Designing a minibinder against an FHA domain-containing protein

The target is an FHA domain-containing protein from Chloroflexota.

Target sequence: MSCCAFYIVRCKRIRHNNMAGKHFIEDSEMAVTQFHRPDFRQEQRITNSLENPGVPTILEFELPNGKIFSISTEREILIGRRARREDPEVSLDLESVNGREHGVSRCHAMVAVTKGKLTIQDLNSLNHSLLNGQRLIPMKRYTLRDGDVLTVGMLSMQVRYVL

Starting binder sequence: NFIALLERFEELAKNEEQFLFYQRLLEYIDNKMEEYGIDEAAISEEAIDQFIEILKTEEMQEKIENPEIEKEVKQELFEKLLKIILQ

Predicted complex (target, then binder):
């Protein structure tokens, strides 16, 4: 068991914005609105690539052992690990590749579309994030480009745009 | 529990940088408690009160402000929390 308010607040906002029904609005700082929500997501979601022509529909994250995770850019991509059932769900779940041993936080980093471009943001992770060897300042957004190397903790991944 | 502890961290933090440290400290504590098999329920309100008093000391605040020893400070703080929980 265990889910700190940091994970709850940030992961709830991310999940709420991406999964929320009609009751919750991302652009409001009062992201917590009505407690019942559920249905608008299914019919009103628009892929980021349709709204942002320079953004791919899928990102591939390739590990050194050749394993590839393919994740839709339709929603924000929360990178982390889900160790326990009560832990927040993540989009790129590195638990299956020993994320804990590689220093991956439960809510480690996030990929999102900002101003028509993909960005990567370290979510104040315990063991930091690197982009092409550059240590990311916590919470600051950096452009994520095709071919970049993203390191979360000690786990490096090559990022590829997929049309 | 961890939520209550984080709320107390938010009240204690002097600025955003210190609150970010407290968030990393909480992740560290969570990882260590999972490693030791300790349920977060062991972090009672009394344990939180005692732990917050340790954080308020001038000694600990000076250590927290020094980023070069952050790993050691987190280890020390977890050991102090563990001692409180196990007493």
């Amino acid at each position: 068991m265990s889910c700190c308010a940091f994970y709850i607040v940030r992961c709830k906002r991310i999940r709420h914005n991406n999964m929320a029904g009609k009751h919750f609005i991302e652009d409001s700082e009062m992201a917590v609105t009505q407690f019942h929500r559920p249905d608008f997501r299914q019919e009103q979601r628009i892929t980021n690539s349709l709204e942002n022509p320079g953004v791919p529909t899928i990102l591939e994250f390739e590990l050194p052992n050749g394993k590839i995770f393919s994740i839709s850019t339709e929603r924000e991509i929360l990178i982390g690990r889900r160790a326990r059932r009560e832990d927040p769900e993540v989009s790129l779940d590195l638990e299956s590749v020993n994320g804990r041993e590689h220093g991956v936080s439960r809510c480690h980093a996030m990929v999102a579309v900002t101003k028509g471009k993909l960005t990567i943001q370290d979510l104040n992770s315990l063991n930091h994030s690197l982009l092409n060897g550059q240590r990311l300042i916590p919470m600051k957004r950096y452009t994520l480009r095709d071919g970049d190397v993203l390191t979360v903790g000690m786990l490096s991944m090559q990022v590829r745009y997929v049309l | 529990n961890f939520i209550a502890l984080l709320e107390r961290f938010e009240e204690l933090a002097k600025n955003e940088e210190q609150f970010l440290f407290y968030q990393r400290l909480l992740e560290y504590i969570d990882n260590k408690m999972e490693e030791y098999g300790i349920d977060e329920a062991a972090i009672s309100e009394e344990a939180i009160d005692q732990f917050i008093e340790i954080l308020k000391t001038e000694e600990m605040q000076e250590k927290i402000e020094n980023p070069e020893i952050e790993k050691e400070v987190k280890q020390e703080l977890f050991e102090k929390l563990l001692k409180i929980i196990l007493q």

All structures and changes in binding described here are predicted by computation, and none has been measured.

What does L20F, in the binder's second helix, do to the starting design? Predicted affinity increases. L20 lies against target N124 and hydrogen bonds to it through the backbone. F20 does the same and also reaches target P138 and M139, while the binder shifts so that its R24 settles against target S125 and L126. The larger ring probably covers nonpolar surface that leucine cannot reach. This mutant becomes the best design so far.

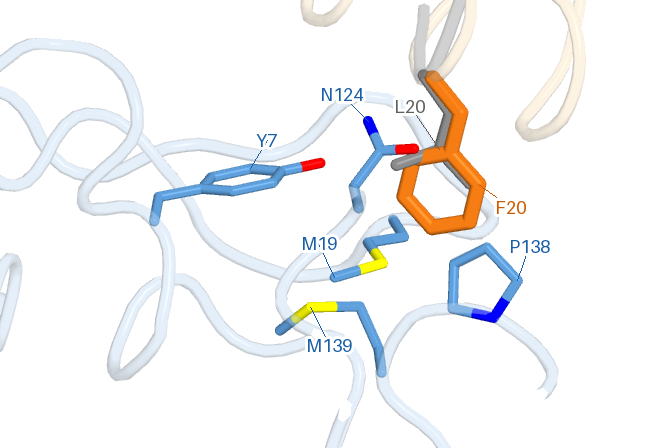
L20F, with the old binder laid onto the new pose, shows the old side chain in gray, the new one in orange and target residues, including N124, P138 and M139, in blue. Dashes in these pictures mark polar contacts in a single prediction; the text counts only contacts that most of the models share.

With F20 in place, how does N31D fare farther along that helix? It decreases predicted affinity. N31 hydrogen bonds to target R81 and R106, with a backbone hydrogen bond to target R100. D31 keeps the backbone bond and forms salt bridges with R81 and R106, but the pose moves and binder R24 leaves target S125. Favorable as the salt bridges look, the added charge may be costly to accommodate so near the binder's E27, D30 and E34. N31 stays.

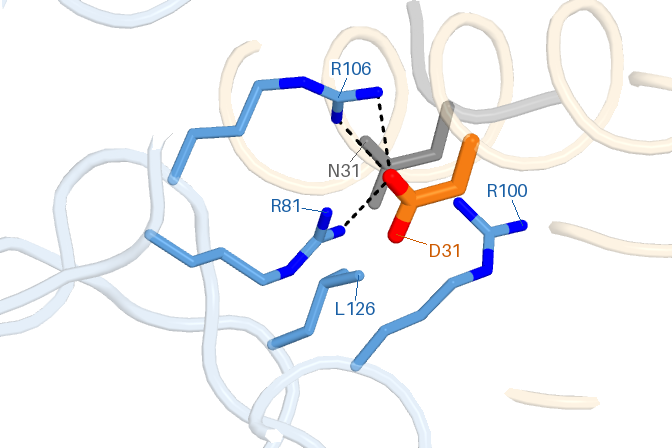
N31D is shown with target R81, R100 and R106.

What if the same position takes a nonpolar side chain, as in N31L? Predicted affinity goes down. Leucine cannot make asparagine's side-chain hydrogen bonds and only grazes target R81, R100 and L126. Binder R24 also loses its packing on target S125 and L126, and binder E27 its packing on S105. The arginines seem to need a polar partner here, and the mutation is dropped.

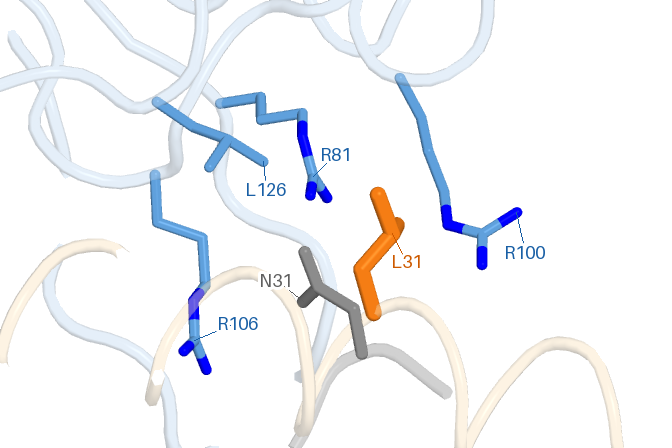
N31L is shown with target R81, R100, R106 and L126.

What follows from shortening a side chain in the second helix with R24S? The result is a large decrease in predicted affinity. R24 hydrogen bonds to target N124 and lies along N124, S125 and L126, whereas the serine mutant has no reliably modelled binding arrangement. Serine is presumably too short to span this stretch of target loop, so R24 is retained.

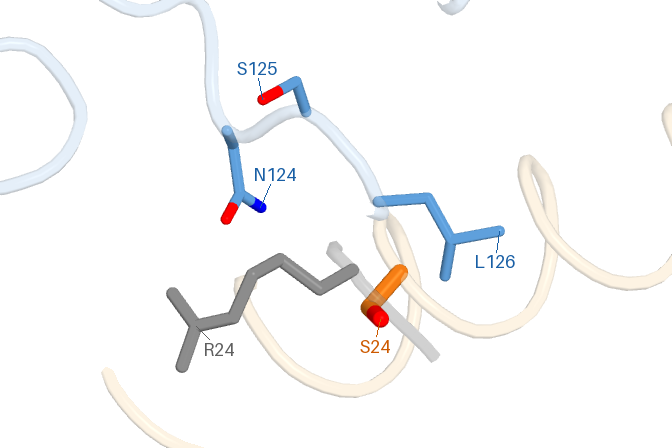
R24S is shown with target N124, S125 and L126.

How does A13V, in a binder loop, compare with the best design so far? Its predicted affinity is lower. Neither alanine nor valine touches the target consistently. The shifted pose even adds a salt bridge from binder E10 to target R10 and packing of binder E27 on target L126, so the contacts do not explain the loss. A13 is kept.

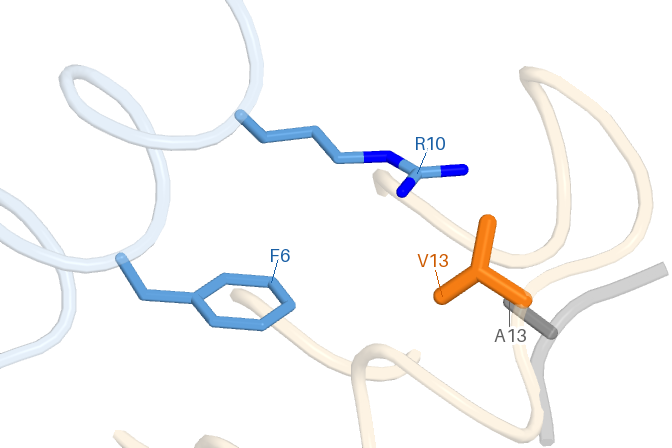
A13V is shown near target F6 and R10, with the old binder laid onto the new pose.

What is the effect of E34M, toward the end of the second helix? Predicted affinity decreases sharply. E34 rests against target R84 and forms salt bridges with target R100 and R106. With methionine, the complex cannot be modelled with confidence. The two side chains have similar reach, which points to the lost negative charge as the likely cause. The design keeps E34.

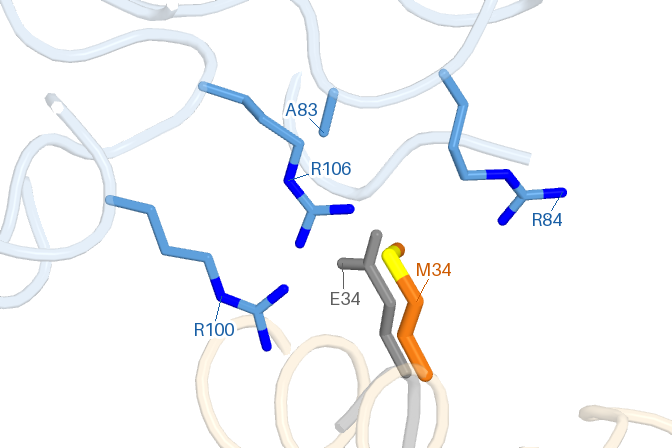
E34M is shown with target A83, R84, R100 and R106.

And E35D, at the neighboring position? This mutation increases predicted affinity. E35 only brushes target R100, but D35 forms a salt bridge with it. As the pose adjusts, binder E27 gains packing on target L126, binder D30 on target R106 and binder N31 on target R100. The charge is unchanged, so the shorter side chain probably places it better. The best design so far now carries L20F and E35D.

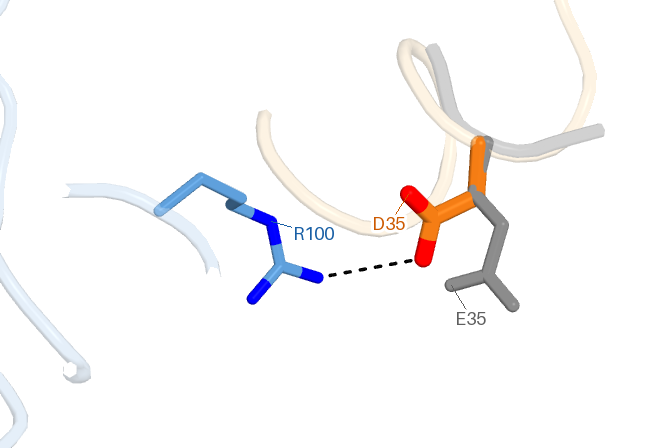
E35D is shown with target R100.

How does that design respond to E27F, in the middle of the second helix? There is a steep decrease in predicted affinity. E27 packs against target S105, R106 and L126, and holds R106 by both a salt bridge and a hydrogen bond to its backbone. The phenylalanine mutant yields no dependable pose. A ring can supply neither polar interaction, which likely accounts for the result, and E27 remains.

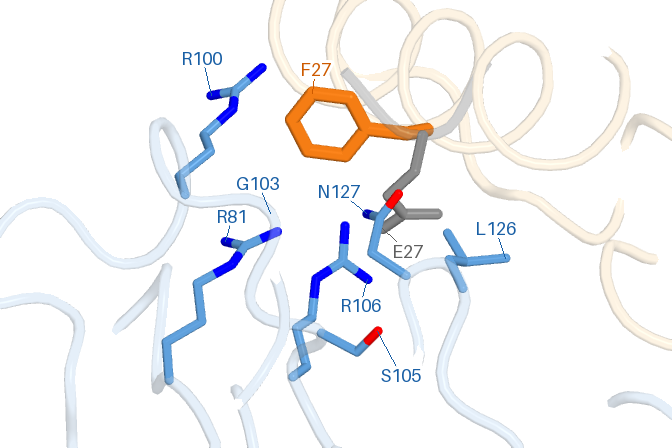
E27F is shown with nearby target residues, including R81, S105, R106 and L126.

What happens with an aromatic side chain at binder position 31, in N31Y? Predicted affinity decreases greatly. Y31 still packs on target R100 and makes a backbone hydrogen bond to it, but asparagine's bonds to target R81 and R106 disappear. Binder E27 loses its salt bridge and hydrogen bond to R106, and binder D30 its salt bridge to target R84. New contacts from binder E27 to target S105 and binder E34 to R100 apparently do not compensate. Taken with aspartate and leucine, this suggests that the site suits a small, neutral, polar side chain, and N31 stays.

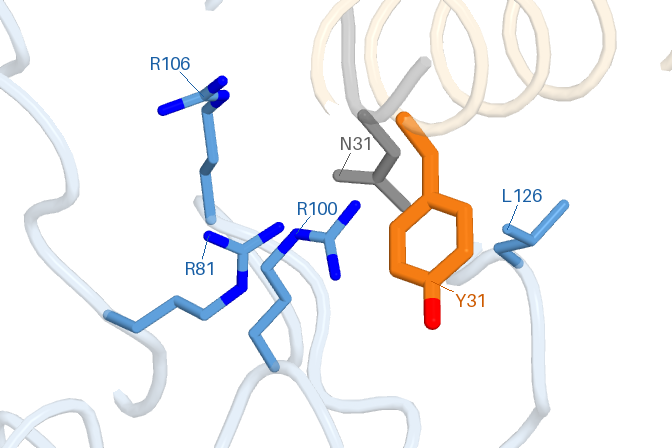
N31Y is shown with target R81, R100, R106 and L126.

What comes of exchanging an acid for its amide in the second helix, with D30N? Predicted affinity falls a long way. D30 forms salt bridges with target R84 and R106 and packs against the latter, while the mutant cannot be placed on the target with confidence. Because asparagine has almost the same shape, charge appears to be what matters. D30 is retained.

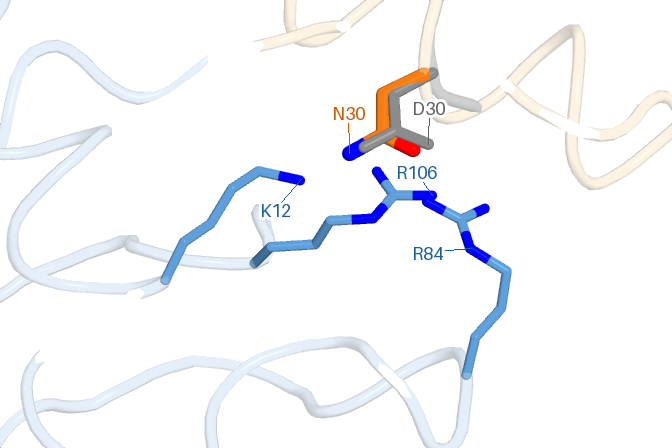
D30N is shown with target K12, R84 and R106, with the mutant laid onto the earlier design's pose.

How does Q23N, which shortens an amide side chain in the same helix, affect the design? It brings a decrease in predicted affinity. Q23 touches target I8 and hydrogen bonds to target N124. N23 bonds to target R10 instead, and in the altered pose binder D30 stops packing on target R106 and binder E34 loses a salt bridge to target R81. Glutamine's extra length probably lets it reach N124 while the rest of the helix stays seated, so Q23 is kept.

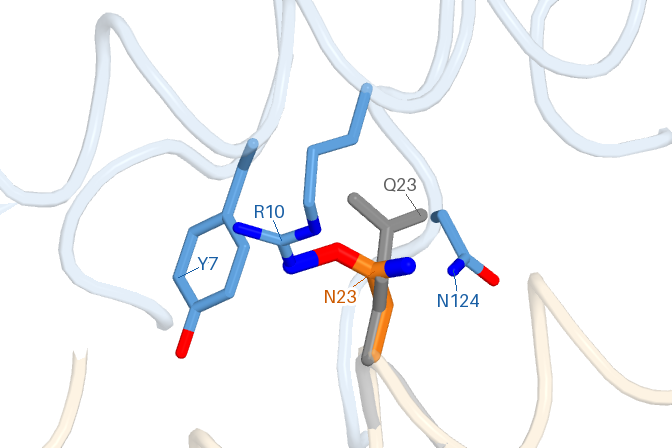
Q23N is shown with target Y7, R10 and N124, with the old binder laid onto the new pose.

What about F19H, near the start of the second helix? Predicted affinity is essentially unchanged. F19 rests on target A5, while H19 has no lasting contact. Binder E27 gains a hydrogen bond to target S105 but loses its salt bridge to target R106, binder D30 loses packing on R106, and binder E34 loses its salt bridge to target R81. The contacts do not reveal why these losses cost so little. With nothing gained, the design keeps F19.

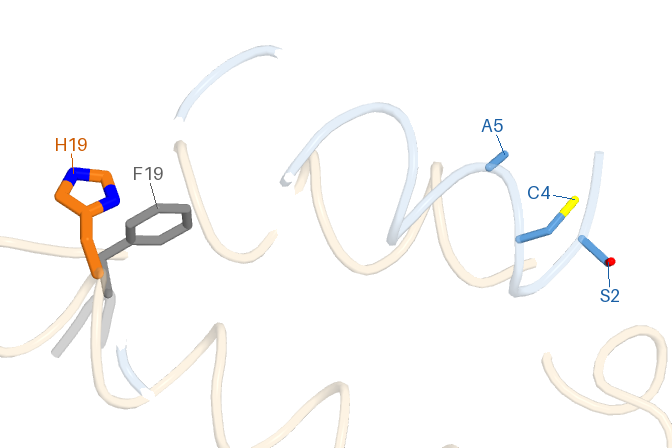
F19H is shown with target S2, C4 and A5.

What does K74F do in the binder's fifth helix? Predicted affinity increases. Both lysine and phenylalanine pack against target L126, and although the pose shifts, no new partner appears. A plausible explanation is that a nonpolar ring covers leucine better than a flexible, charged chain does. It also removes a positive charge from a binder facing an arginine-rich surface. K74F joins L20F and E35D in the best design so far.

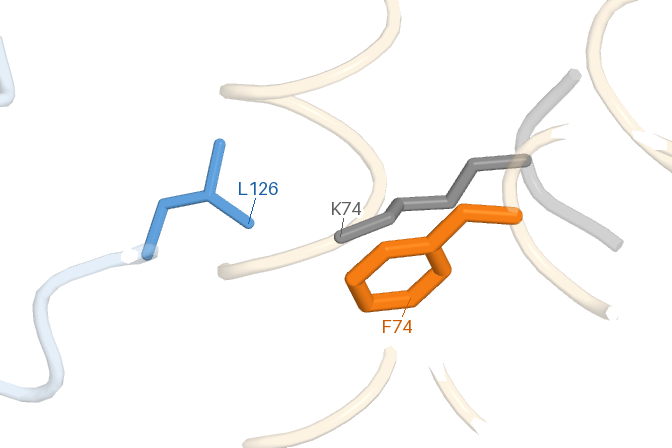
K74F is shown with target L126.

How does a polar side chain fare at binder position 20, in F20Q? The mutation decreases predicted affinity. Q20 keeps the packing and backbone hydrogen bond with target N124 but loses phenylalanine's contact with target M139. The binder's first helix gains packing on target C3, A5 and F6, while binder Q23 loses its bond to N124. Binder E34 moves away from both its salt-bridge partner, target R81, and the like-charged target E95. Neither leucine nor glutamine reaches M139, which supports the idea that this contact helps. F20 stays.

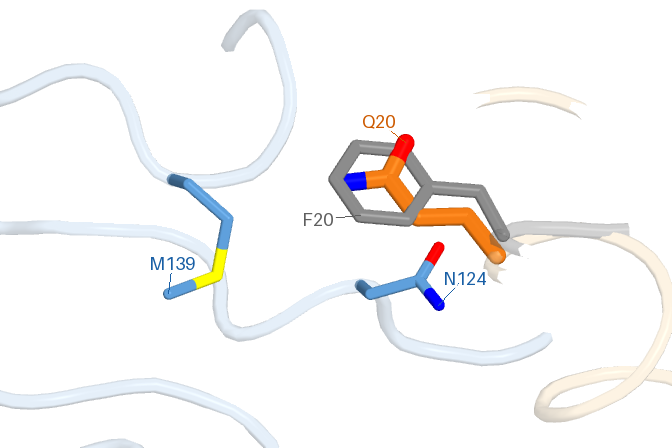
F20Q is shown with target N124 and M139.

What does a flexible, uncharged side chain do at binder position 27, in E27M? Predicted affinity decreases steeply. Glutamate's salt bridges to target R81 and R106 vanish, along with its hydrogen bond to the R106 backbone and its packing on S105, R106 and L126. In the new pose, M27 and binder L26 lie against target F6 instead. Since methionine and phenylalanine both do poorly, the missing carboxylate is a likelier cause than ring bulk alone. The mutation is not kept.

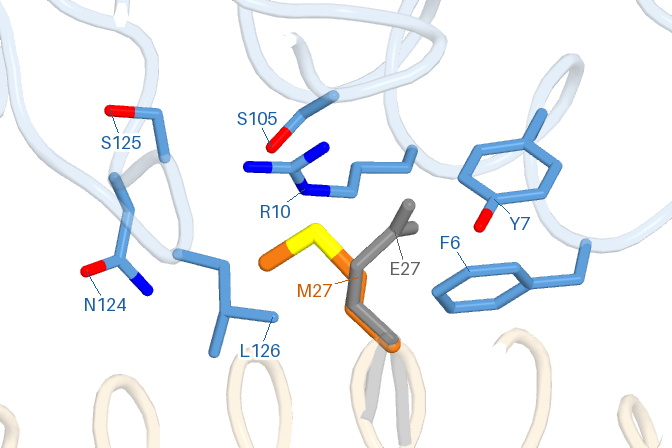
E27M is shown with target residues including F6, S105 and L126, with the old binder laid onto the new pose.

The best design overall combines L20F, E35D and K74F. Its predicted affinity is far higher than that of the starting design, and its interface is modelled with confidence.

Final binder sequence: NFIALLERFEELAKNEEQFFFYQRLLEYIDNKMEDYGIDEAAISEEAIDQFIEILKTEEMQEKIENPEIEKEVFQELFEKLLKIILQ

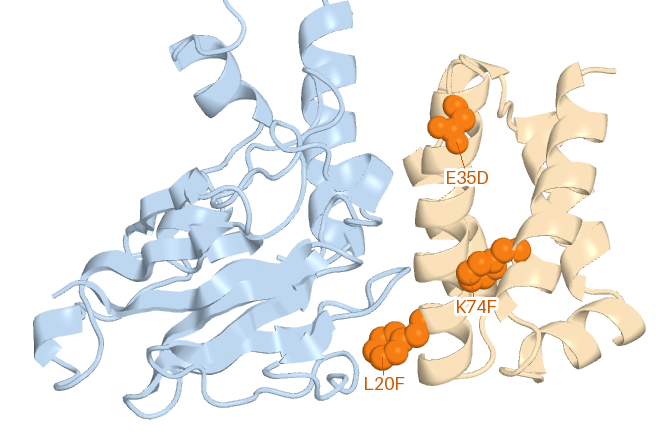
The final complex is shown with the target in pale blue, the binder in pale orange and the side chains of L20F, E35D and K74F as orange spheres.

For this target, the predictions favor a binder whose second helix presents acids to the cluster of target R81, R84, R100 and R106. That means glutamate at binder positions 27 and 34 and aspartate at 30 and 35, with a neutral asparagine at 31 to hydrogen bond among them. Beside this cluster, target N124 to L126 is best met by the long polar side chains of binder Q23 and R24. Phenylalanine is favored at binder position 20, against target M139, and at 74, against target L126. Binder F2, I3, L6, F19 and L26 also pack on the target helix from C3 to C11 in the final model, but only F19 is tested, and it tolerates histidine.

The predictions argue most strongly against removing the charge at binder positions 27, 30 or 34, cutting R24 down to serine, or putting a bulky ring at 31. They also disfavor aspartate or leucine at 31, a shorter amide at 23, glutamine at 20 and valine at 13.